# Mutating a minibinder against a DUF503 protein

The target is a bacterial DUF503 domain-containing protein.

Target sequence: MTIGLLQVEMLLLETRSLKDKRSVLSRIKNLIRKKFNVAVAELKYGDQWGRTLLGITTLGNDSKIVHQTLGRAEELLEEQIGIQIISRKVELF

Starting binder: MSEEERELERLKRAVRRAADRNLPRSLREKAREAVEQARSLEKVRALQAFVHIYVEAQAEEEAESQ

Structure prediction before any mutation:
């Protein structure tokens, strides 16, 4: 069994309040969960409305599939209008 | 032991306790092994993040089933 963790730091370019941030993140998290068998949570910057560190994790028996799933989740994030990925890191356990 | 090594051991203990409290039995052994093998603060912080995400996902699933 392999545990995969993707951490993606993003700027939220169109948010103007913490309420806006919560709405945008809810939409993004729902999109990712719909497409991929992953769990998603905000890990950092909850008190800032223009920035987030999003954590995405998945489990599997094949580490190549785990890594591919996280890569596809990152690609979906890159496609979203109004966000800019500024760093990313993948860990497998 | 250096300051960094002391901080690493403190964080490992915290993450082990969080994993034992919050993960199902099937994941606890994998989590303990990963914490034991970690050699940097960065790696242990990643494991802490995994536990956090898992707990949040479990809470969401339980809310939906009620």

All structures and binding effects here are computed estimates, still to be tested by experiment.

## The third helix and the target's strands

Round 1 mutates binder lysine 43 to glutamate and histidine 52 to phenylalanine, and scores about level with the starting design, which remains the incumbent. Position 43 loses its salt bridge to target Glu91 and now only grazes target Phe93. The new phenylalanine rests against target Leu43, as the histidine did. A loss and a gain may cancel, but neither is isolated.

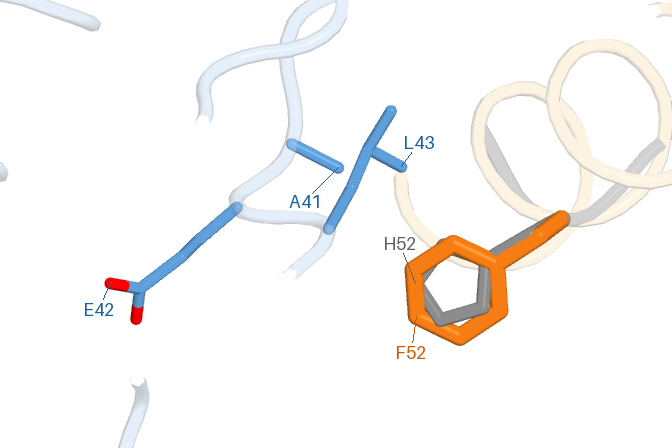
Binder histidine 52 (gray) to phenylalanine (orange), with target Ala41, Glu42 and Leu43 in blue. Throughout, dashed lines are the polar contacts of just the one model drawn; some don't hold up in repeat predictions, and the text doesn't count them.

Round 2, lysine 43 to arginine with glutamate 62 to leucine, is computed to be favorable, and both mutations carry forward. Binder Arg43 keeps the contacts with target Glu91 and Phe93 and adds a hydrogen bond to the backbone of target Leu92. Its broader, donor-rich tip is a plausible cause, though position 62, which has no lasting target contact, could contribute indirectly.

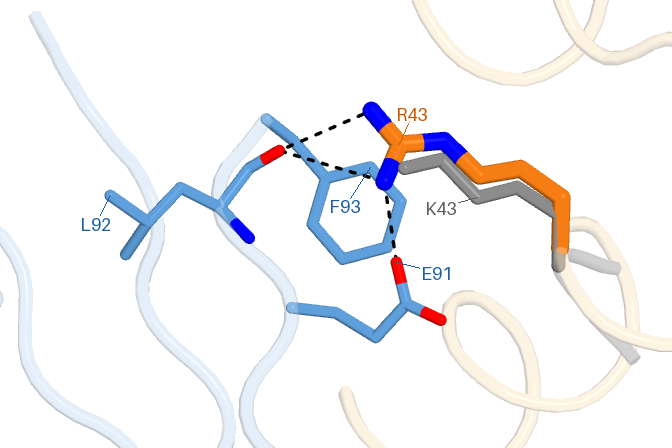
Lysine 43 to arginine, beside target Glu91, Leu92 and Phe93.

In round 3, glutamate 9 to arginine and alanine 46 to glycine score below the incumbent. Binder position 9, in the first helix, stays off the interface. Position 46 loses the methyl group that met target Glu91, and binder Ala34 and Ala49 release target Phe93 and Leu43, respectively. Either mutation could be responsible.

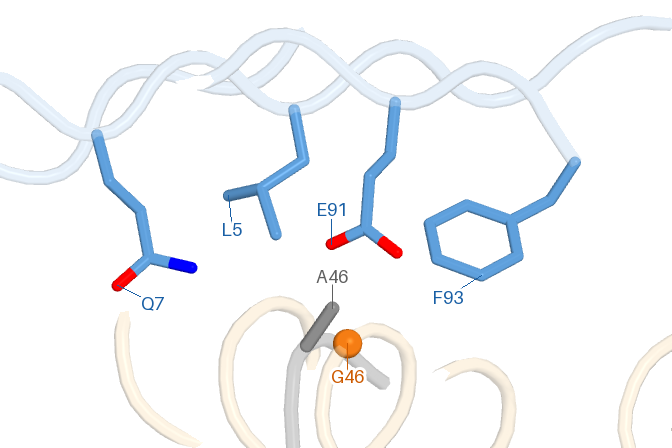
Alanine 46 to glycine, facing target Leu5, Gln7, Glu91 and Phe93.

## Where the target's chain ends meet

Round 4 changes lysine 30 to tyrosine and phenylalanine 50 to glutamine, and scores far below the incumbent. Binder Lys30, in the second helix, hydrogen-bonds to the backbone of target Met1 and Phe93, which tyrosine does not. Binder Phe50 covers target Ile3, Thr57 and Leu59, a mostly nonpolar patch that polar glutamine hardly reaches. The binder shifts position, probably reflecting both losses.

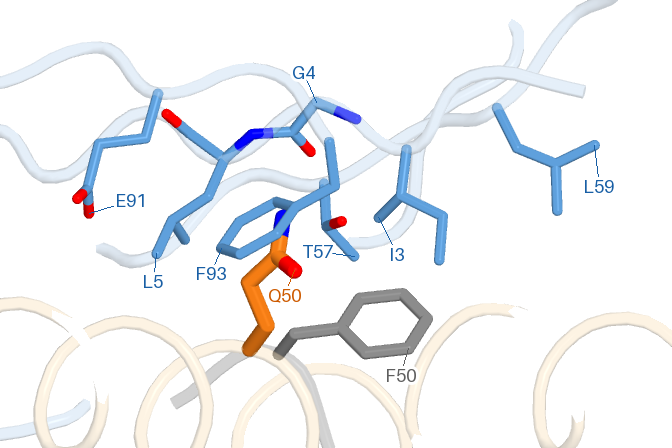
Phenylalanine 50 to glutamine, near target Ile3, Leu5, Thr57 and Leu59.

Lysine 30 to tyrosine returns in round 5 with alanine 46 to methionine, a pair computed to be strongly unfavorable. Tyrosine lies against target Met1 without the backbone hydrogen bonds. Methionine reaches target Leu5 instead of Glu91, while binder Ala34 comes away from target Phe93, so the extra bulk may be prying the surfaces apart.

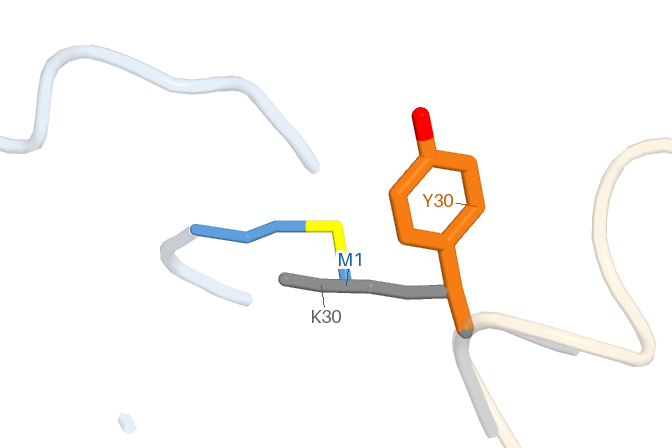
Lysine 30 to tyrosine at target Met1, with the old binder overlaid on the new pose.

## Along the third helix

Round 6 takes arginine 43 to lysine and alanine 57 to phenylalanine. The result scores below the incumbent. Lysine still pairs with target Glu91 but loses hold of target Leu92 and Phe93. The new ring makes fuller contact with target Ala39, which apparently either fails to compensate or carries its own cost.

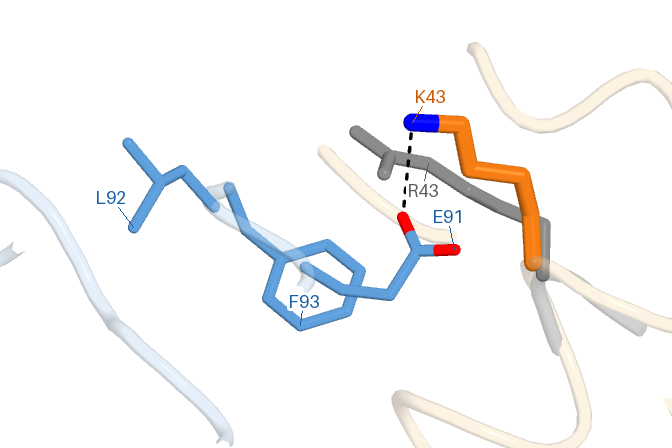
Arginine 43 to lysine, beside target Glu91, Leu92 and Phe93.

Round 7 combines glutamate 42 to glutamine with alanine 46 to histidine and is computed to be highly unfavorable. Neutral glutamine gives up the salt bridge to target Lys89. Histidine hydrogen-bonds to target Glu91 and meets target Phe93, yet binder Leu27 and Ala49 both lose contacts. The missing charge, crowding at position 46, or both may explain the drop.

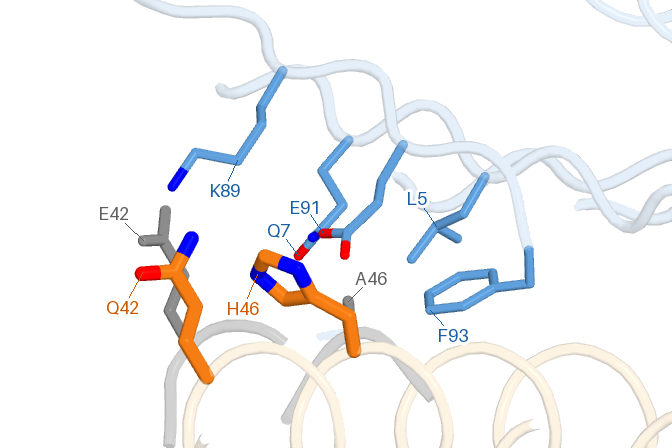
Alanine 46 to histidine and glutamate 42 to glutamine, near target Lys89, Glu91 and Phe93.

With alanine 46 to glycine and histidine 52 to tyrosine, round 8 scores above the incumbent and replaces it. Glycine only brushes target Leu5, Glu91 and Phe93, while tyrosine takes over the contact with target Leu43. The larger ring may cover that leucine better. Glycine also appeared in the unfavorable round 3, so its partner seems to matter, and its own effect remains unknown.

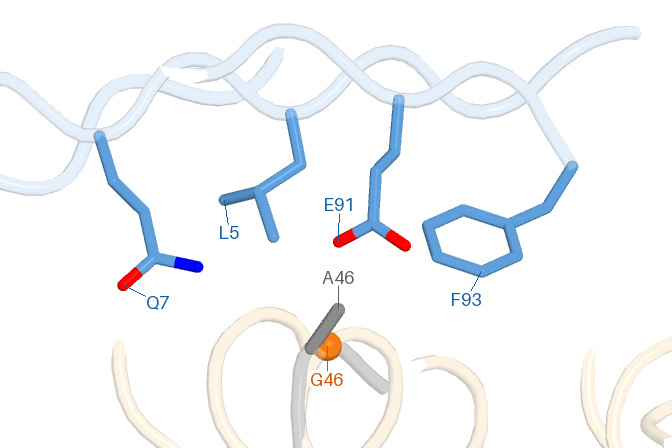
Alanine 46 to glycine, shown with target Leu5, Gln7, Glu91 and Phe93.

## The target's first and last strands

Round 9 mutates lysine 30 to leucine and alanine 34 to glycine, and is computed to be unfavorable. Leucine's side chain cannot hydrogen-bond to the target backbone, and glycine may loosen the second helix. The binder settles differently, with its Leu27 leaving target Leu59 and its Glu42 leaving target Lys89. New contacts, including binder Leu47 against target Ile3, do not appear to make up for this.

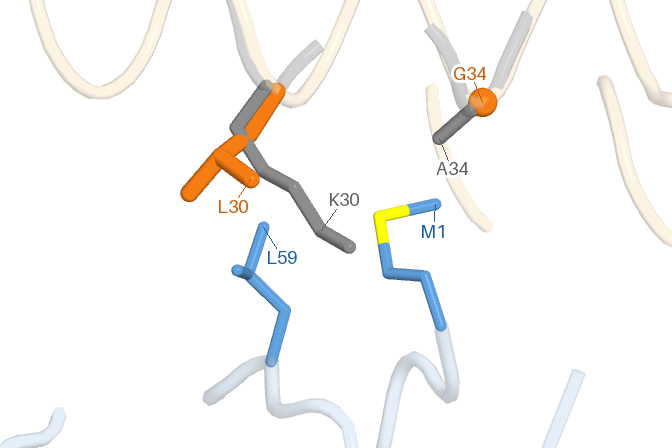
Lysine 30 to leucine and alanine 34 to glycine near target Met1 and Leu59, with the old binder overlaid on the new pose.

Glutamate 42 to glutamine and arginine 43 to isoleucine, in round 10, score far below the incumbent. The salt bridges to target Lys89 and Glu91 disappear, as does the hydrogen bond to target Leu92. Both replacements merely skim the surface, suggesting that this strand calls for complementary charges.

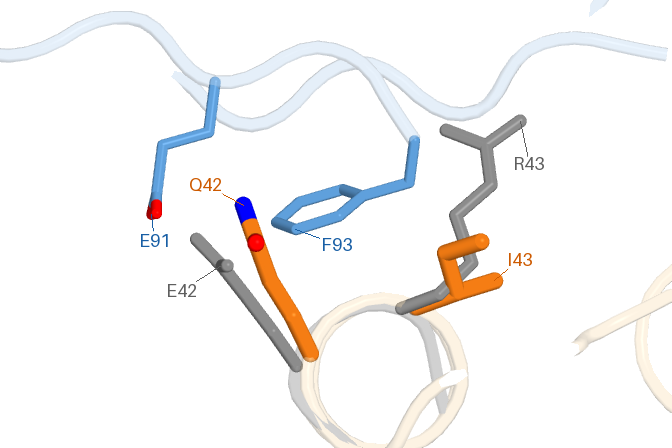
Arginine 43 to isoleucine and glutamate 42 to glutamine near target Glu91 and Phe93, with the old binder overlaid on the new pose.

Round 11 pairs arginine 43 to isoleucine with tyrosine 52 to isoleucine, and is computed to be very unfavorable. Position 43 retains contact with target Phe93 but none of its polar bonds, and position 52 scarcely reaches target Leu43. Isoleucine, short and branched, is probably a poor substitute at either site.

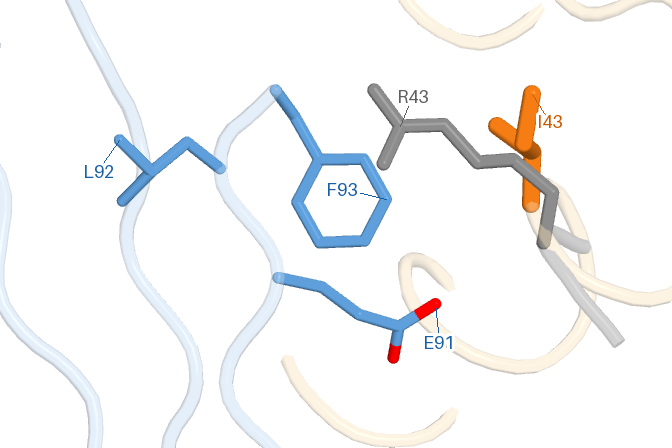
Arginine 43 to isoleucine, beside target Glu91, Leu92 and Phe93.

## The target's sheet and neighboring helix

In round 12, phenylalanine 50 to leucine with glutamate 60 to aspartate scores below the incumbent. Leucine holds target Ile3 but lets go of Thr57 and Leu59, although binder Tyr54 moves onto that threonine. Aspartate preserves the salt bridges to target Lys29 and Arg33, making the lost ring the likelier cause.

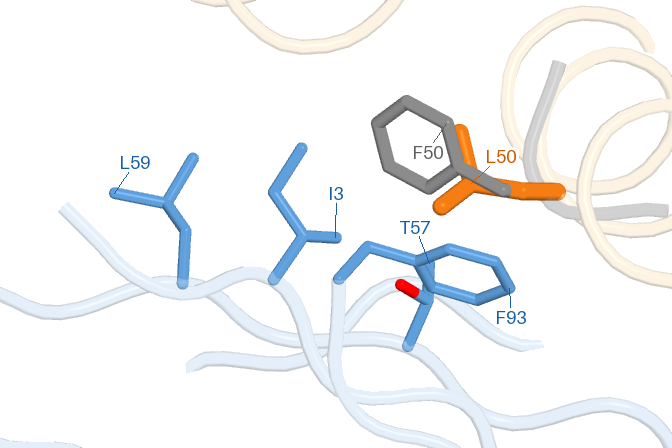
Phenylalanine 50 to leucine, over target Ile3, Thr57, Leu59 and Phe93.

Round 13 brings glutamate 42 to aspartate and alanine 57 to leucine, together computed to be unfavorable. The shorter acid keeps the salt bridge to target Lys89 but no longer lies along that side chain. Leucine gains contact with target Ala39. These modest changes do not clearly explain the result.

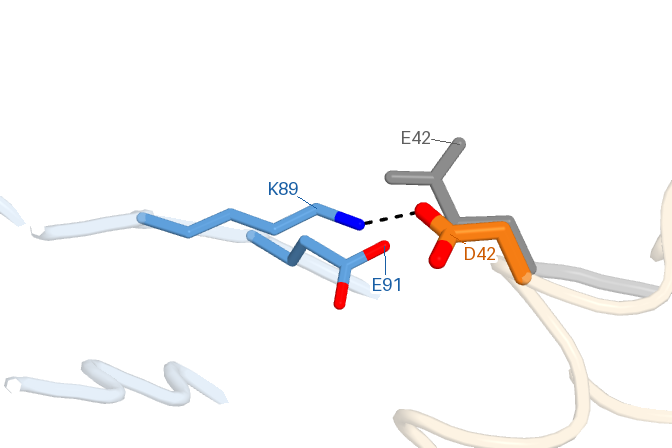
Glutamate 42 to aspartate, next to target Lys89 and Glu91.

Round 14 changes lysine 30 to phenylalanine and alanine 57 to asparagine, scoring far below the incumbent. The ring spreads over target Met1, Thr2 and Ile3 but forfeits lysine's backbone hydrogen bonds. Asparagine adds hydrogen bonds to target Arg33 and the backbone of target Val40. The loss at position 30 seems to outweigh them.

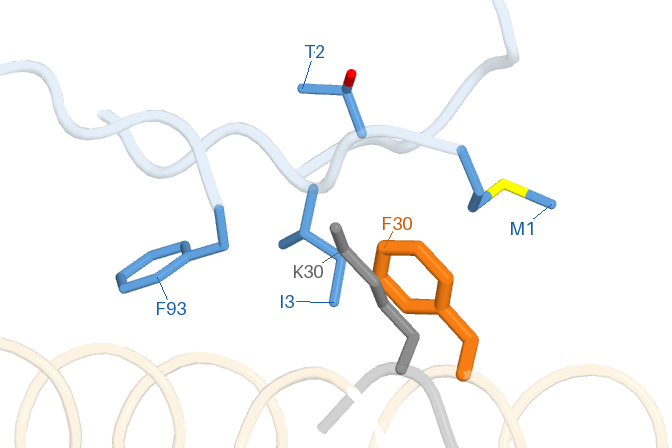
Lysine 30 to phenylalanine, with target Met1, Thr2, Ile3 and Phe93.

Isoleucine 53 to phenylalanine and glutamate 60 to tyrosine make up round 15, which is computed to be strongly unfavorable. The binder cannot be placed reliably, so only the old contacts offer clues. Binder Ile53 nestles among target Ala39, Val40, Ala41, Leu43, Gly55 and Thr57, where a ring may not fit. Uncharged tyrosine also cannot replace the salt bridges to target Lys29 and Arg33.

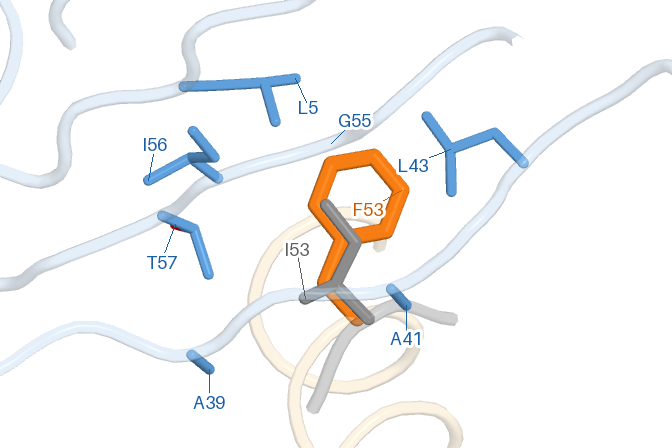
Isoleucine 53 to phenylalanine, among target Ala39, Ala41, Leu43, Gly55 and Thr57.

Round 16, alanine 34 to glutamine with alanine 57 to asparagine, scores above the incumbent, and both mutations are kept. Glutamine settles against target Phe93, which alanine only grazed. Asparagine again hydrogen-bonds to target Arg33 and the Val40 backbone. Farther along, binder Glu61 forms a salt bridge with target Arg33, and binder Glu64 hydrogen-bonds to target Asn30. These gains plausibly outweigh the lost bond between binder Lys30 and target Phe93, though neither mutation can take sole credit.

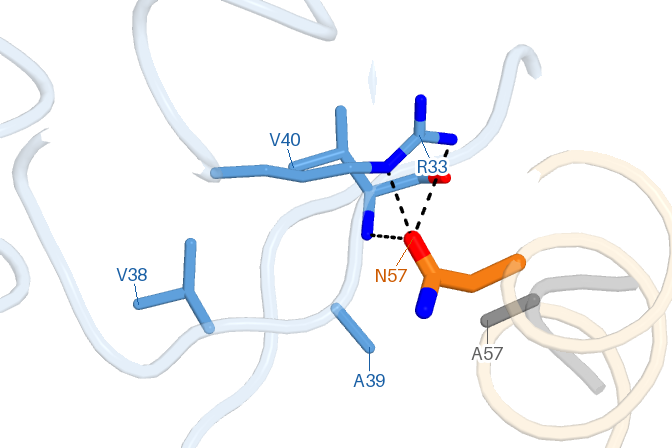
Alanine 57 to asparagine, near target Arg33, Val38, Ala39 and Val40.

## Around target Phe93

Round 17 mutates lysine 30 to methionine and glutamine 34 to aspartate. It is computed to be highly unfavorable. Methionine touches target Met1 without hydrogen-bonding to it, and aspartate falls away from target Phe93, perhaps repelled by the carboxylate ending the modelled chain. The salt bridge from binder Glu42 to target Lys89 also breaks.

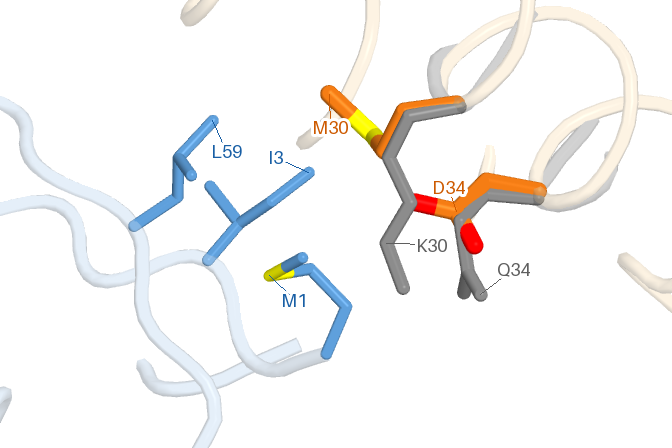
Lysine 30 to methionine and glutamine 34 to aspartate near target Met1, Ile3 and Leu59, with the old binder overlaid on the new pose.

In round 18, glutamine 34 to aspartate and arginine 43 to valine score far below the incumbent. No dependable binding geometry emerges. Both original side chains lean on target Phe93, and the arginine also bonds to the backbone of target Leu92, so shortening both probably undermines this end of the interface.

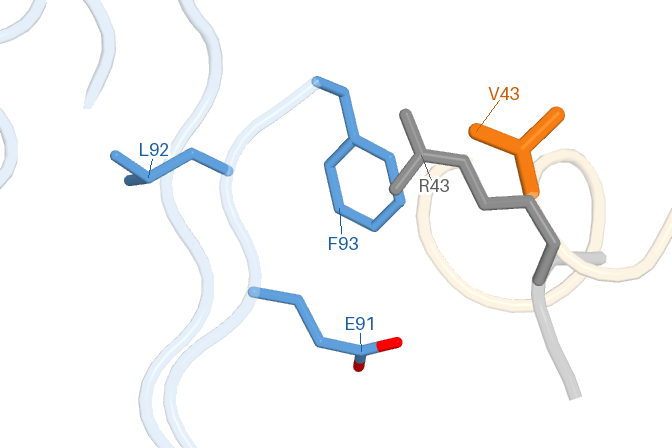
Arginine 43 to valine, beside target Glu91, Leu92 and Phe93.

## The whole interface

The best design comes from round 16. It scores far above the start, and its interface is predicted with confidence. It carries alanine 34 to glutamine, lysine 43 to arginine, alanine 46 to glycine, histidine 52 to tyrosine, alanine 57 to asparagine and glutamate 62 to leucine.

Final binder: MSEEERELERLKRAVRRAADRNLPRSLREKAREQVEQARSLERVRGLQAFVYIYVENQAEELAESQ

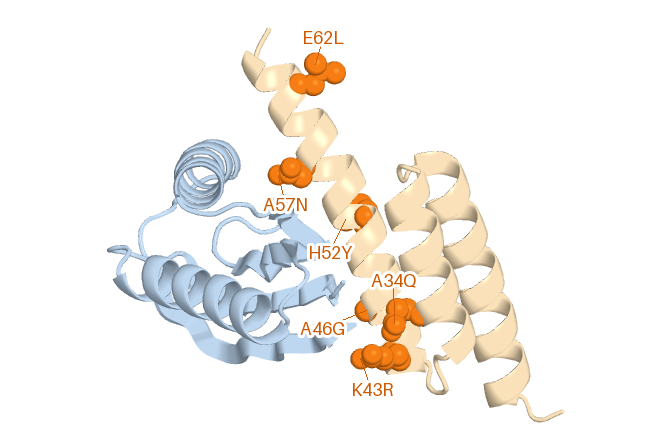
The final complex, with the target pale blue, the binder pale orange and side chains that differ from the start as orange spheres.

Because mutations come in pairs, preferences at single positions are inferences. The predictions favor a nonpolar center, with binder Phe50 over target Ile3, Thr57 and Leu59, binder Ile53 fitted to the sheet around target Ala41, and an aromatic residue such as tyrosine at position 52 against target Leu43. Binder position 46 fares best when small.

At the target's chain ends, they favor long polar side chains: binder Lys30 and Arg43 donating hydrogen bonds to the backbone, binder Gln34 against target Phe93, and binder Glu42 paired with target Lys89. Toward the target's helix, they favor binder Asn57 and the acids Glu60 and Glu61 gathered around target Arg33.

The predictions weigh against aromatic or aliphatic replacements for binder Lys30, aspartate at 34, a shorter or neutral residue at 42, branched nonpolar residues at 43, bulk at 46, loss of the ring at 50, and rings introduced together at 53 and 60.